Substitutions in a minibinder designed against a Xanthomonas immunity protein

The target was immunity protein 8 of a Xanthomonas polymorphic toxin system, with the sequence: MKARLFGLHSDNWDLKNEQPDDPGCFSEELRAVIGPEDFEGGDNFFIEVCTPGWIKKRHYGPTWGRFMLIVENYDYDEIREFISEYVGSFEGAEWNEIAIKLSRVMSWEFEDYVHSEKNNNS

The starting minibinder had the sequence: MSGLSEETLKILRQYGLDFDLVVEIVKSGRARDYEGVTVDSVVDKALARGELFMGKPISEKLLEEFKKAVEEQLKKEEQ

Predicted complex (target, then binder):
């Protein structure tokens, strides 16, 4: 099976029709809906899209960078296309195989849970 | 249909607690037989992301109201 990006959302603004005050210095948590391409809908994956300028301004000590997508500027179409192409590069026998691979760069809603093998029969 | 005011829901979303999303995650995790998917565990994971941006912990009263509202919604949807 192959994966597809079905939607990309923010709690704070309309990603397509709005933008941050400074496109070169921002951070925004996005919710990506990703699932099998032949299925309607999918699972939630969380990613922080941010710029080097914002990271530098944050002036904290050492910080892990997992779940970060680093961009030069806010550009919705570029961000969506990049995520969509990355998601579409994965194939697997089962959804969980693909979701585990995606969890390397995005926070998968179920990554911390134990999956029952009975799901394959229901 | 949480029973919570829109202003309360807005504050909860600032903490990473979107009512409809939490309900959906619990429902879908249980339907797929993921073990340990509970209102508490889903809320704890969402708060881990949200409290970083707020710089302070959520009110325990507000958190309990949210969890109760989610539990009630899940019961309705089982019927």
């Amino acid at each position: 099976m192959k994966a597809r990006l079905f939607g990309l959302h923010s709690d704070n603004w309309d990603l397509k029709n709005e933008q941050p005050d400074d496109p070169g210095c921002f951070s925004e948590e996005l919710r990506a809906v990703i699932g099998p391409e032949d299925f309607e809908g999918g699972d939630n994956f969380f990613i922080e899209v941010c710029t080097p300028g914002w990271i530098k301004k944050r002036h904290y000590g050492p910080t892990w960078g997992r779940f970060m997508l680093i961009v030069e500027n806010y550009d919705y179409d570029e961000i969506r296309e990049f995520i969509s192409e990355y998601v579409g590069s994965f194939e697997g026998a089962e959804w969980n195989e693909i979701a585990i691979k995606l969890s390397r760069v995005m926070s998968w809603e179920f990554e911390d849970y134990v999956h029952s093998e009975k799901n394959n029969n229901s | 249909m949480s029973g919570l005011s829109e202003e309360t829901l807005k504050i909860l979303r600032q903490y990473g607690l979107d009512f409809d999303l939490v309900v959906e995650i619990v429902k879908s995790g249980r339907a797929r037989d993921y073990e340990g998917v509970t209102v508490d565990s889903v809320v704890d994971k969402a708060l881990a992301r949200g409290e970083l941006f707020m710089g302070k912990p959520i009110s325990e009263k507000l958190l309990e109201e949210f969890k109760k509202a989610v539990e009630e919604q899940l019961k309705k949807e089982e019927q």

All structures and binding outcomes were predicted in silico rather than measured.

It was Y34→G that was evaluated in the first round, and the result was predicted to be a looser binder than its parent, the starting design. From a binder loop, Y34 had hydrogen-bonded to target N96 and rested against W108, F110, Y113 and H115. Glycine offered this aromatic cluster no side chain, which may explain why the variant could not be placed reliably on the target.

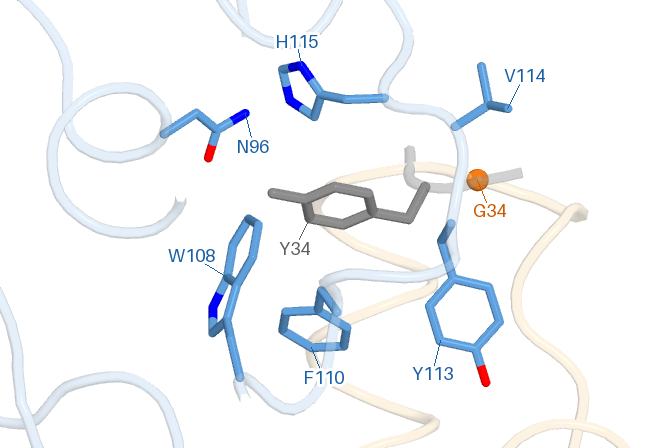
Y34→G laid onto the parent's pose, with the old side chain in gray, the new residue in orange, and target N96, W108, F110, Y113 and H115 in blue. These views use one predicted model apiece and draw its polar contacts as dashes; a bond that most other predictions lack is treated as absent in the text.

Round two evaluated S28→K. This binder was predicted to bind far more strongly, and it became the parent. In the binder's second helix, serine had only grazed target F110. Lysine lay against that ring, formed salt bridges with target D43 and E109, and hydrogen-bonded to the backbone of G42. Its long hydrocarbon stem and charged tip appeared to suit an aromatic surface bordered by acids.

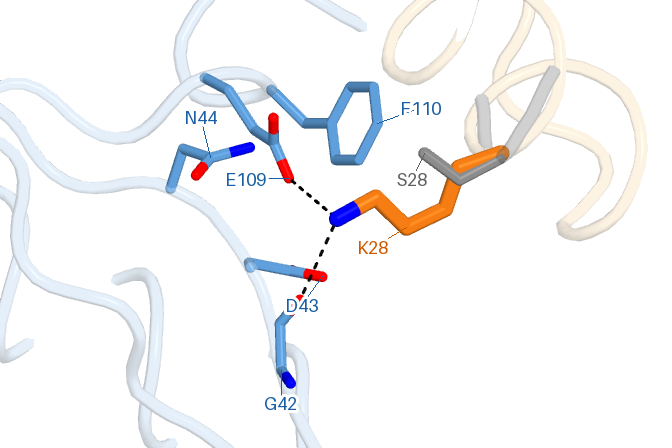
S28→K with target G42, D43, E109 and F110.

The K28→I variant, modelled in complex with the target, was seemingly a weaker binder, so lysine stayed. Isoleucine preserved the packing against target F110 but lost the bonds to G42, D43 and E109. Hydrophobic contact alone therefore seemed unable to replace the lysine's amino group.

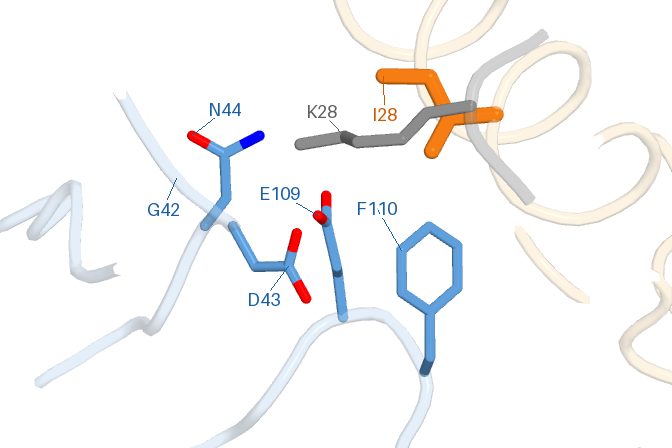
K28→I with target G42, D43, E109 and F110.

In round four, E35→I greatly weakened predicted affinity. The binder's loop residue E35 had paired its backbone with that of target V114 and leaned on S116, whereas isoleucine held no lasting contact. Binder Y34 also lost target W108, and binder K45 lost its bond to S107 and its packing against E111. The branched, nonpolar side chain may have disturbed the loop conformation that allowed backbone pairing.

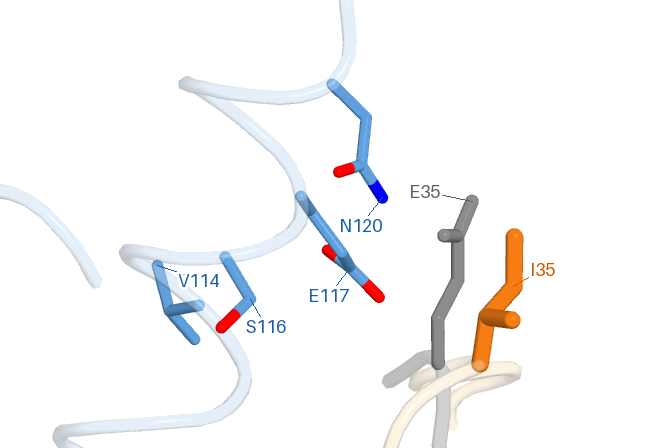
E35→I with target V114, S116, E117 and N120.

It was S41→T that came next, and the resulting binder was computed to be about as tight as the parent, which was retained. At this position in the binder's third helix, both residues touched target Y113 and hydrogen-bonded to it. Threonine conserved the hydroxyl, and its extra methyl group apparently added little.

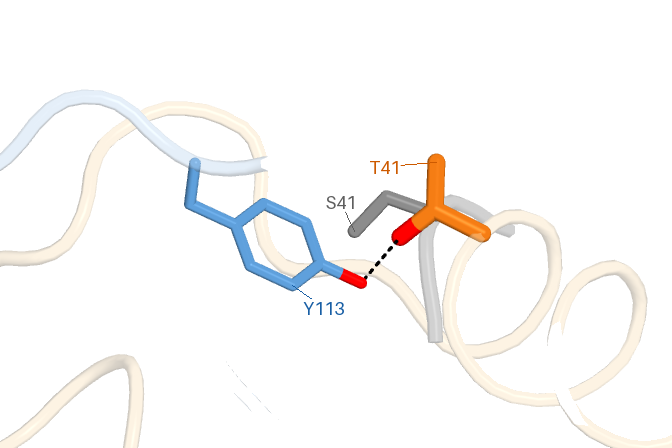
S41→T with target Y113.

Round six evaluated Y34→E/V42→L/R49→K. This binder was predicted to bind far more weakly, and its placement was uncertain. In the parent, Y34 had occupied the aromatic cluster, while in the third helix the V42 backbone had bonded to target Y113 and R49 had engaged target E29 and F46. Replacing a ring with a carboxylate against an acidic target was a plausible cause, although the substitutions were not separated.

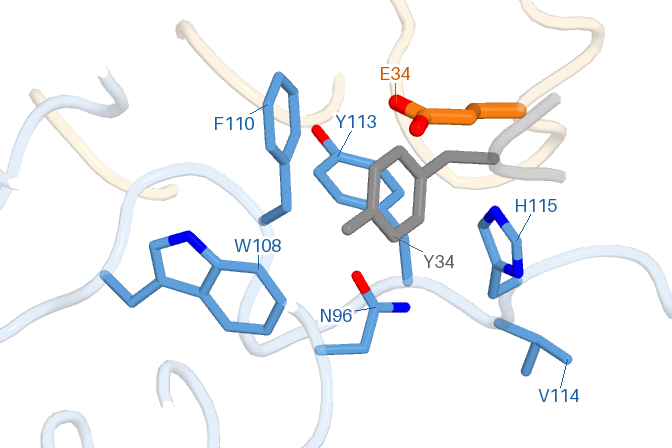
Y34→E laid onto the parent's pose, with target N96, W108, F110, Y113 and H115.

The D33→S variant, modelled with the target, seemed no different as a binder and was not carried forward. Serine maintained the hydrogen bond between the binder's loop backbone and that of target S116, and neighbouring binder E35 gained contact with V114. Position 33 appeared to act through its main chain, with little need for a carboxylate.

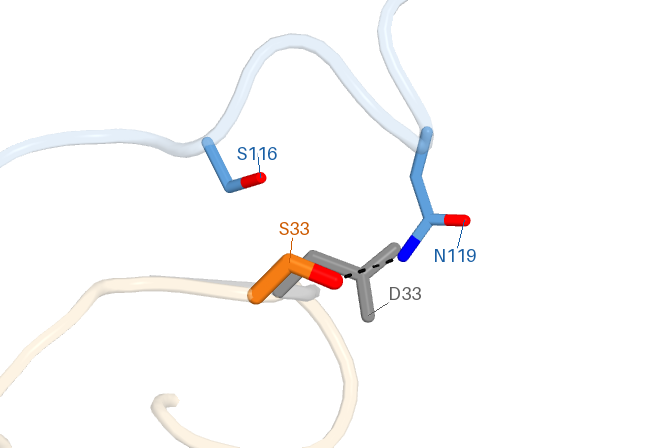
D33→S with target S116 and N119.

In round eight, K28→F/R32→H/E35→I sharply reduced predicted affinity and left no dependable model of the complex. The substitutions removed the positive charges that binder K28 and R32 had directed at target D43 from the second helix, along with the lysine's bridge to target E109. Because E35→I had been very damaging alone, the cost of the other substitutions could not be judged.

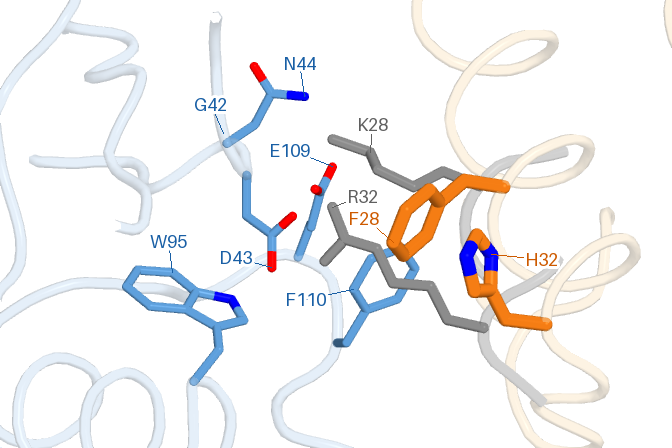
K28→F/R32→H laid onto the parent's pose, with target G42, D43, W95, E109 and F110.

It was R32→T/R49→P/F53→P that round nine examined, and the result was predicted to be a far looser binder, with no well-defined position on the target. The binder's arginines had formed salt bridges with target D43 and E29, respectively, and its F53 had rested against E29. Besides removing these side chains, the change put prolines into the third helix and may have distorted it. The individual effects remained unresolved.

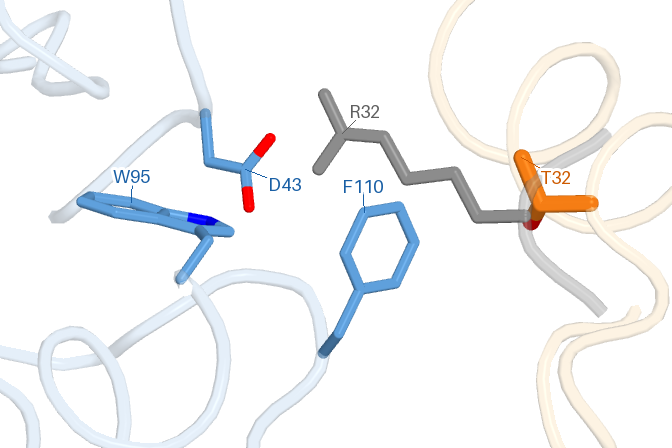
R32→T laid onto the parent's pose, with target D43, W95 and F110.

Round ten evaluated Y34→S/E35→W/R49→F. This binder was expected to bind far more weakly, and it could not be positioned with confidence. Serine withdrew the binder's ring from the aromatic cluster, tryptophan added bulk where the loop had paired with target V114, and phenylalanine could not reproduce the salt bridge to target E29. Any of these could have contributed.

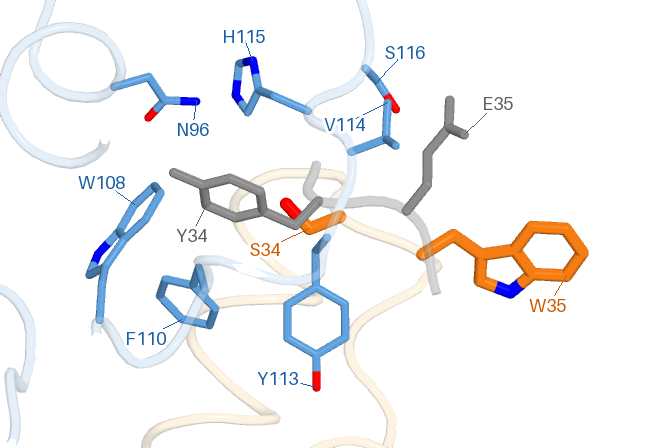
Y34→S/E35→W laid onto the parent's pose, with target W108, F110, Y113, V114 and S116.

The Y34→N variant, modelled in the complex, appeared to be a far weaker binder. Of the tyrosine's target partners, asparagine retained only Y113. Binder R32 and V37 gained packing against target F110, but the backbones of binder R32 and E35 lost their hydrogen bonds to H115 and V114. This suggested that the large ring also held the surrounding loop in register.

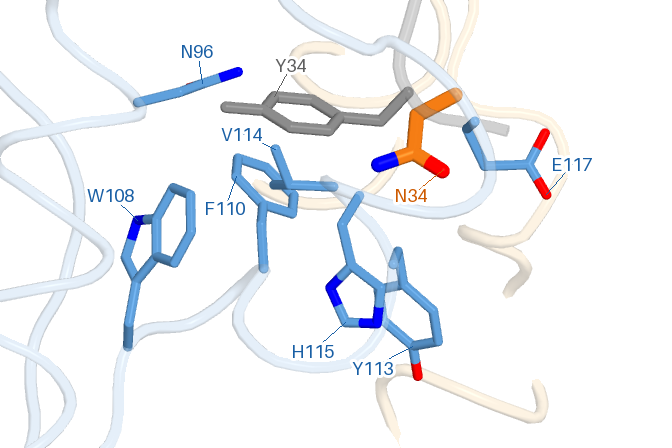
Y34→N with target N96, W108, F110, Y113 and H115.

In round twelve, K45→Y weakened predicted affinity. From the binder's third helix, lysine had formed salt bridges with target E111 and D112. Tyrosine lay against both and hydrogen-bonded to target S107, E111 and the W108 backbone, but it carried no charge. Binder Y34 meanwhile lost contact with target W108 and H115. The new bonds apparently did not offset these losses.

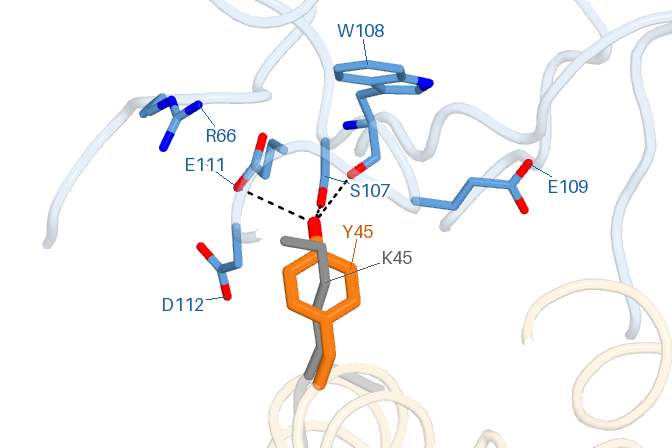
K45→Y with target S107, W108, E109, E111 and D112.

It was G50→R that was evaluated in round thirteen, and the resulting binder was predicted to be tighter, replacing the parent. Glycine, in the third helix, had made no persistent contact, whereas arginine reached along target E29 and formed a salt bridge with E48. Nearby, binder L52 and F53 gained packing against target T63 and F67, respectively. The added charge probably suited this acidic patch, and replacing glycine may also have steadied the helix.

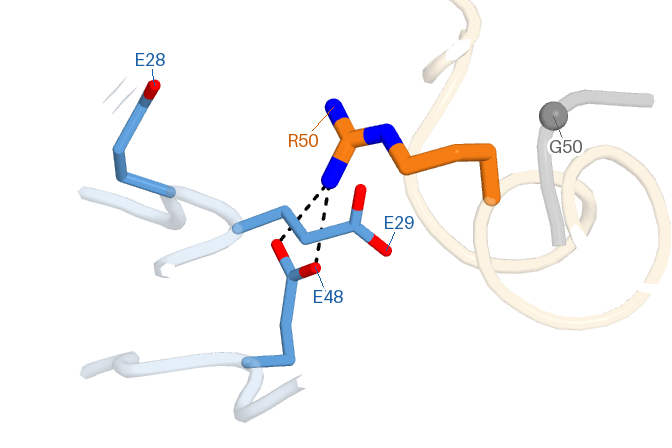
G50→R with target E28, E29 and E48.

Round fourteen evaluated Y34→Q. This binder was computed to bind more weakly than the new parent. Glutamine merely brushed target Y113 and V114, giving up the bond to N96 and the close aromatic packing. Backbone hydrogen bonds from binder R32, D33 and E35 were lost as well, again suggesting that the loop depended on a ring at position 34.

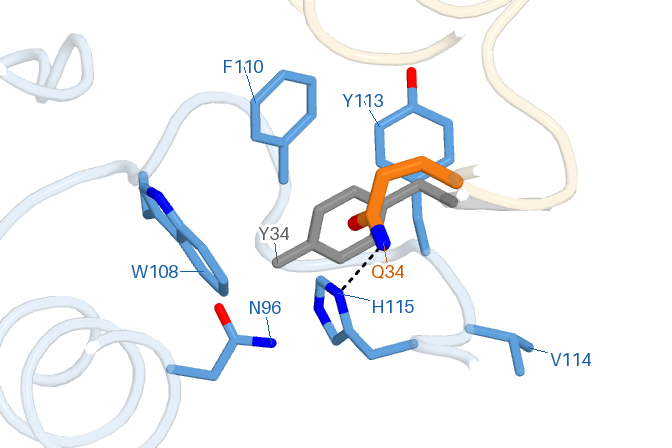
Y34→Q with target N96, W108, F110, Y113, V114 and H115.

The L52→Y variant, modelled with the target, was seemingly about equal to the parent, and leucine was kept. This third-helix position exchanged packing against target T63 for packing and a hydrogen bond with R58. Binder R50 switched its charge pairing from target E48 to D11 and E29, while binder F53 lost target F67 and M68. The gains and losses appeared to cancel.

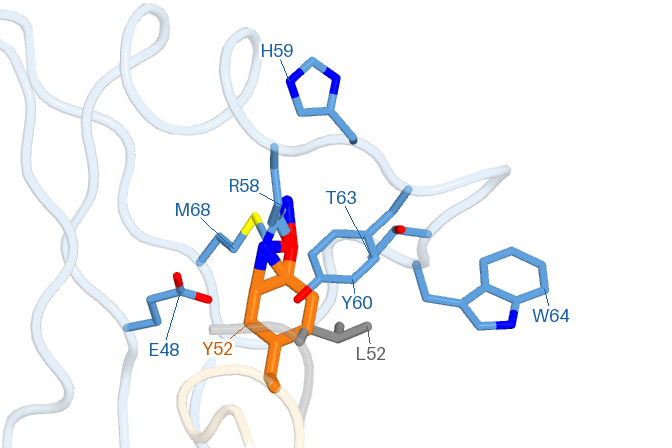
L52→Y with target E48, R58, H59, T63 and M68.

In round sixteen, Y34→N, now made in the parent carrying R50, lowered predicted affinity. Asparagine made only glancing contact with target F110, Y113, V114 and H115, and binder R32 and D33 lost backbone bonds to H115 and S116. In neither parent did a small amide appear able to stand in for the ring.

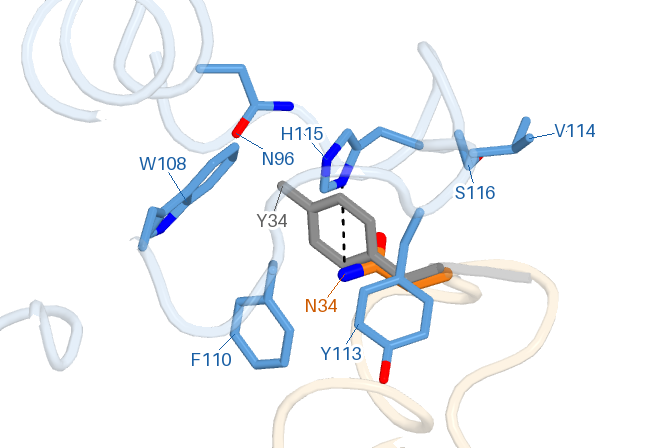
Y34→N with target N96, F110, Y113, V114, H115 and S116.

It was G16→Y/D33→G/G55→E that followed, and the resulting binder was predicted to be tighter and became the parent. All of these positions lay in binder loops. Where G16 had scarcely reached target E29, tyrosine settled against D11, N12, E28 and E29 and hydrogen-bonded to N12 and E28. Binder G33 kept the backbone pairing with target S116, and binder E55 only skimmed R58. Some packing was lost at binder R13, E35 and F53. The new contacts pointed to Y16, but no variant isolated its contribution.

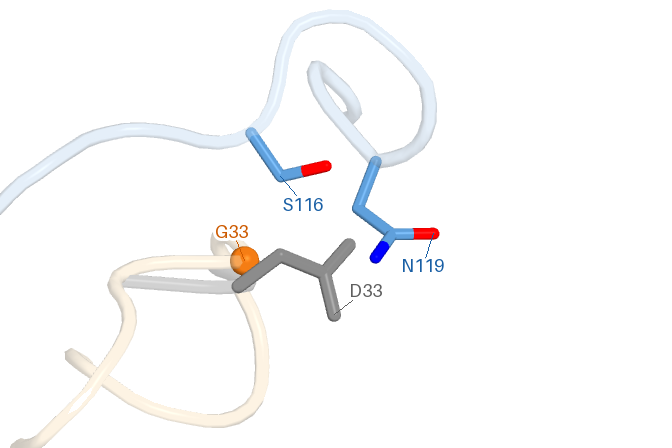
D33→G with target S116 and N119.

Round eighteen evaluated Y34→W. This binder was predicted to bind about as strongly as the parent, so tyrosine remained. Tryptophan covered the same aromatic cluster, together with target N96 and V114, but made no hydrogen bond to N96. Elsewhere, binder I25 lost target F110, and binder K45 traded its salt bridges for a bond to the E111 backbone. A broad aromatic surface thus seemed more important at position 34 than the hydroxyl.

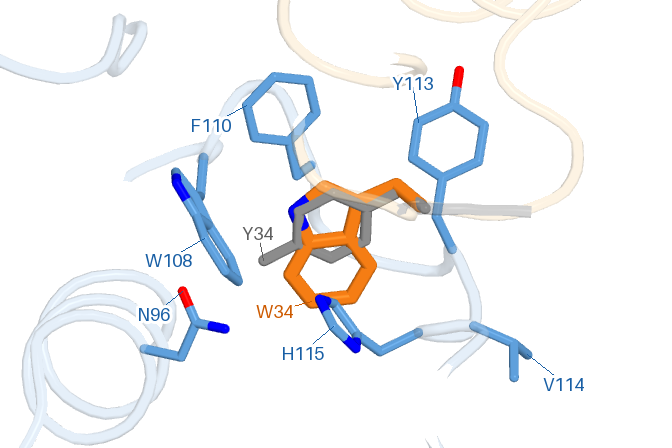
Y34→W with target N96, W108, F110, Y113, V114 and H115.

The best design overall came from round seventeen and was predicted to bind far more strongly than the start. It carried G16→Y/S28→K/D33→G/G50→R/G55→E and had the sequence: MSGLSEETLKILRQYYLDFDLVVEIVKKGRARGYEGVTVDSVVDKALARRELFMEKPISEKLLEEFKKAVEEQLKKEEQ

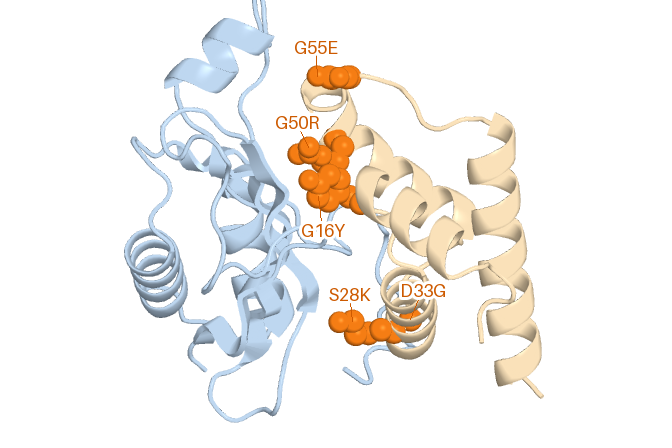
The final complex, with the target in pale blue, the binder in pale orange, and side chains that differ from the start as orange spheres.

Taken together, the predictions favored an aromatic anchor supported by positive charges facing the target's acids. Binder position 34 needed a large ring, tyrosine or tryptophan, against target W108, F110, Y113 and H115. Lysine was preferred at binder position 28, where it covered target F110 and reached D43 and E109, and at position 45, beside target E111 and D112. Arginine was favored at binder position 50, near target E29 and E48. Binder Y16, R32 and R49 made complementary contacts, although they were varied only in combination. There was latitude for either small hydroxyl residue at position 41, leucine or tyrosine at 52, and small residues that preserved backbone pairing at 33. The predictions disfavored glycine or amides at 34, isoleucine in place of E35, and the uncharged replacements tried at 28 and 45, with less direct evidence against prolines in the third helix.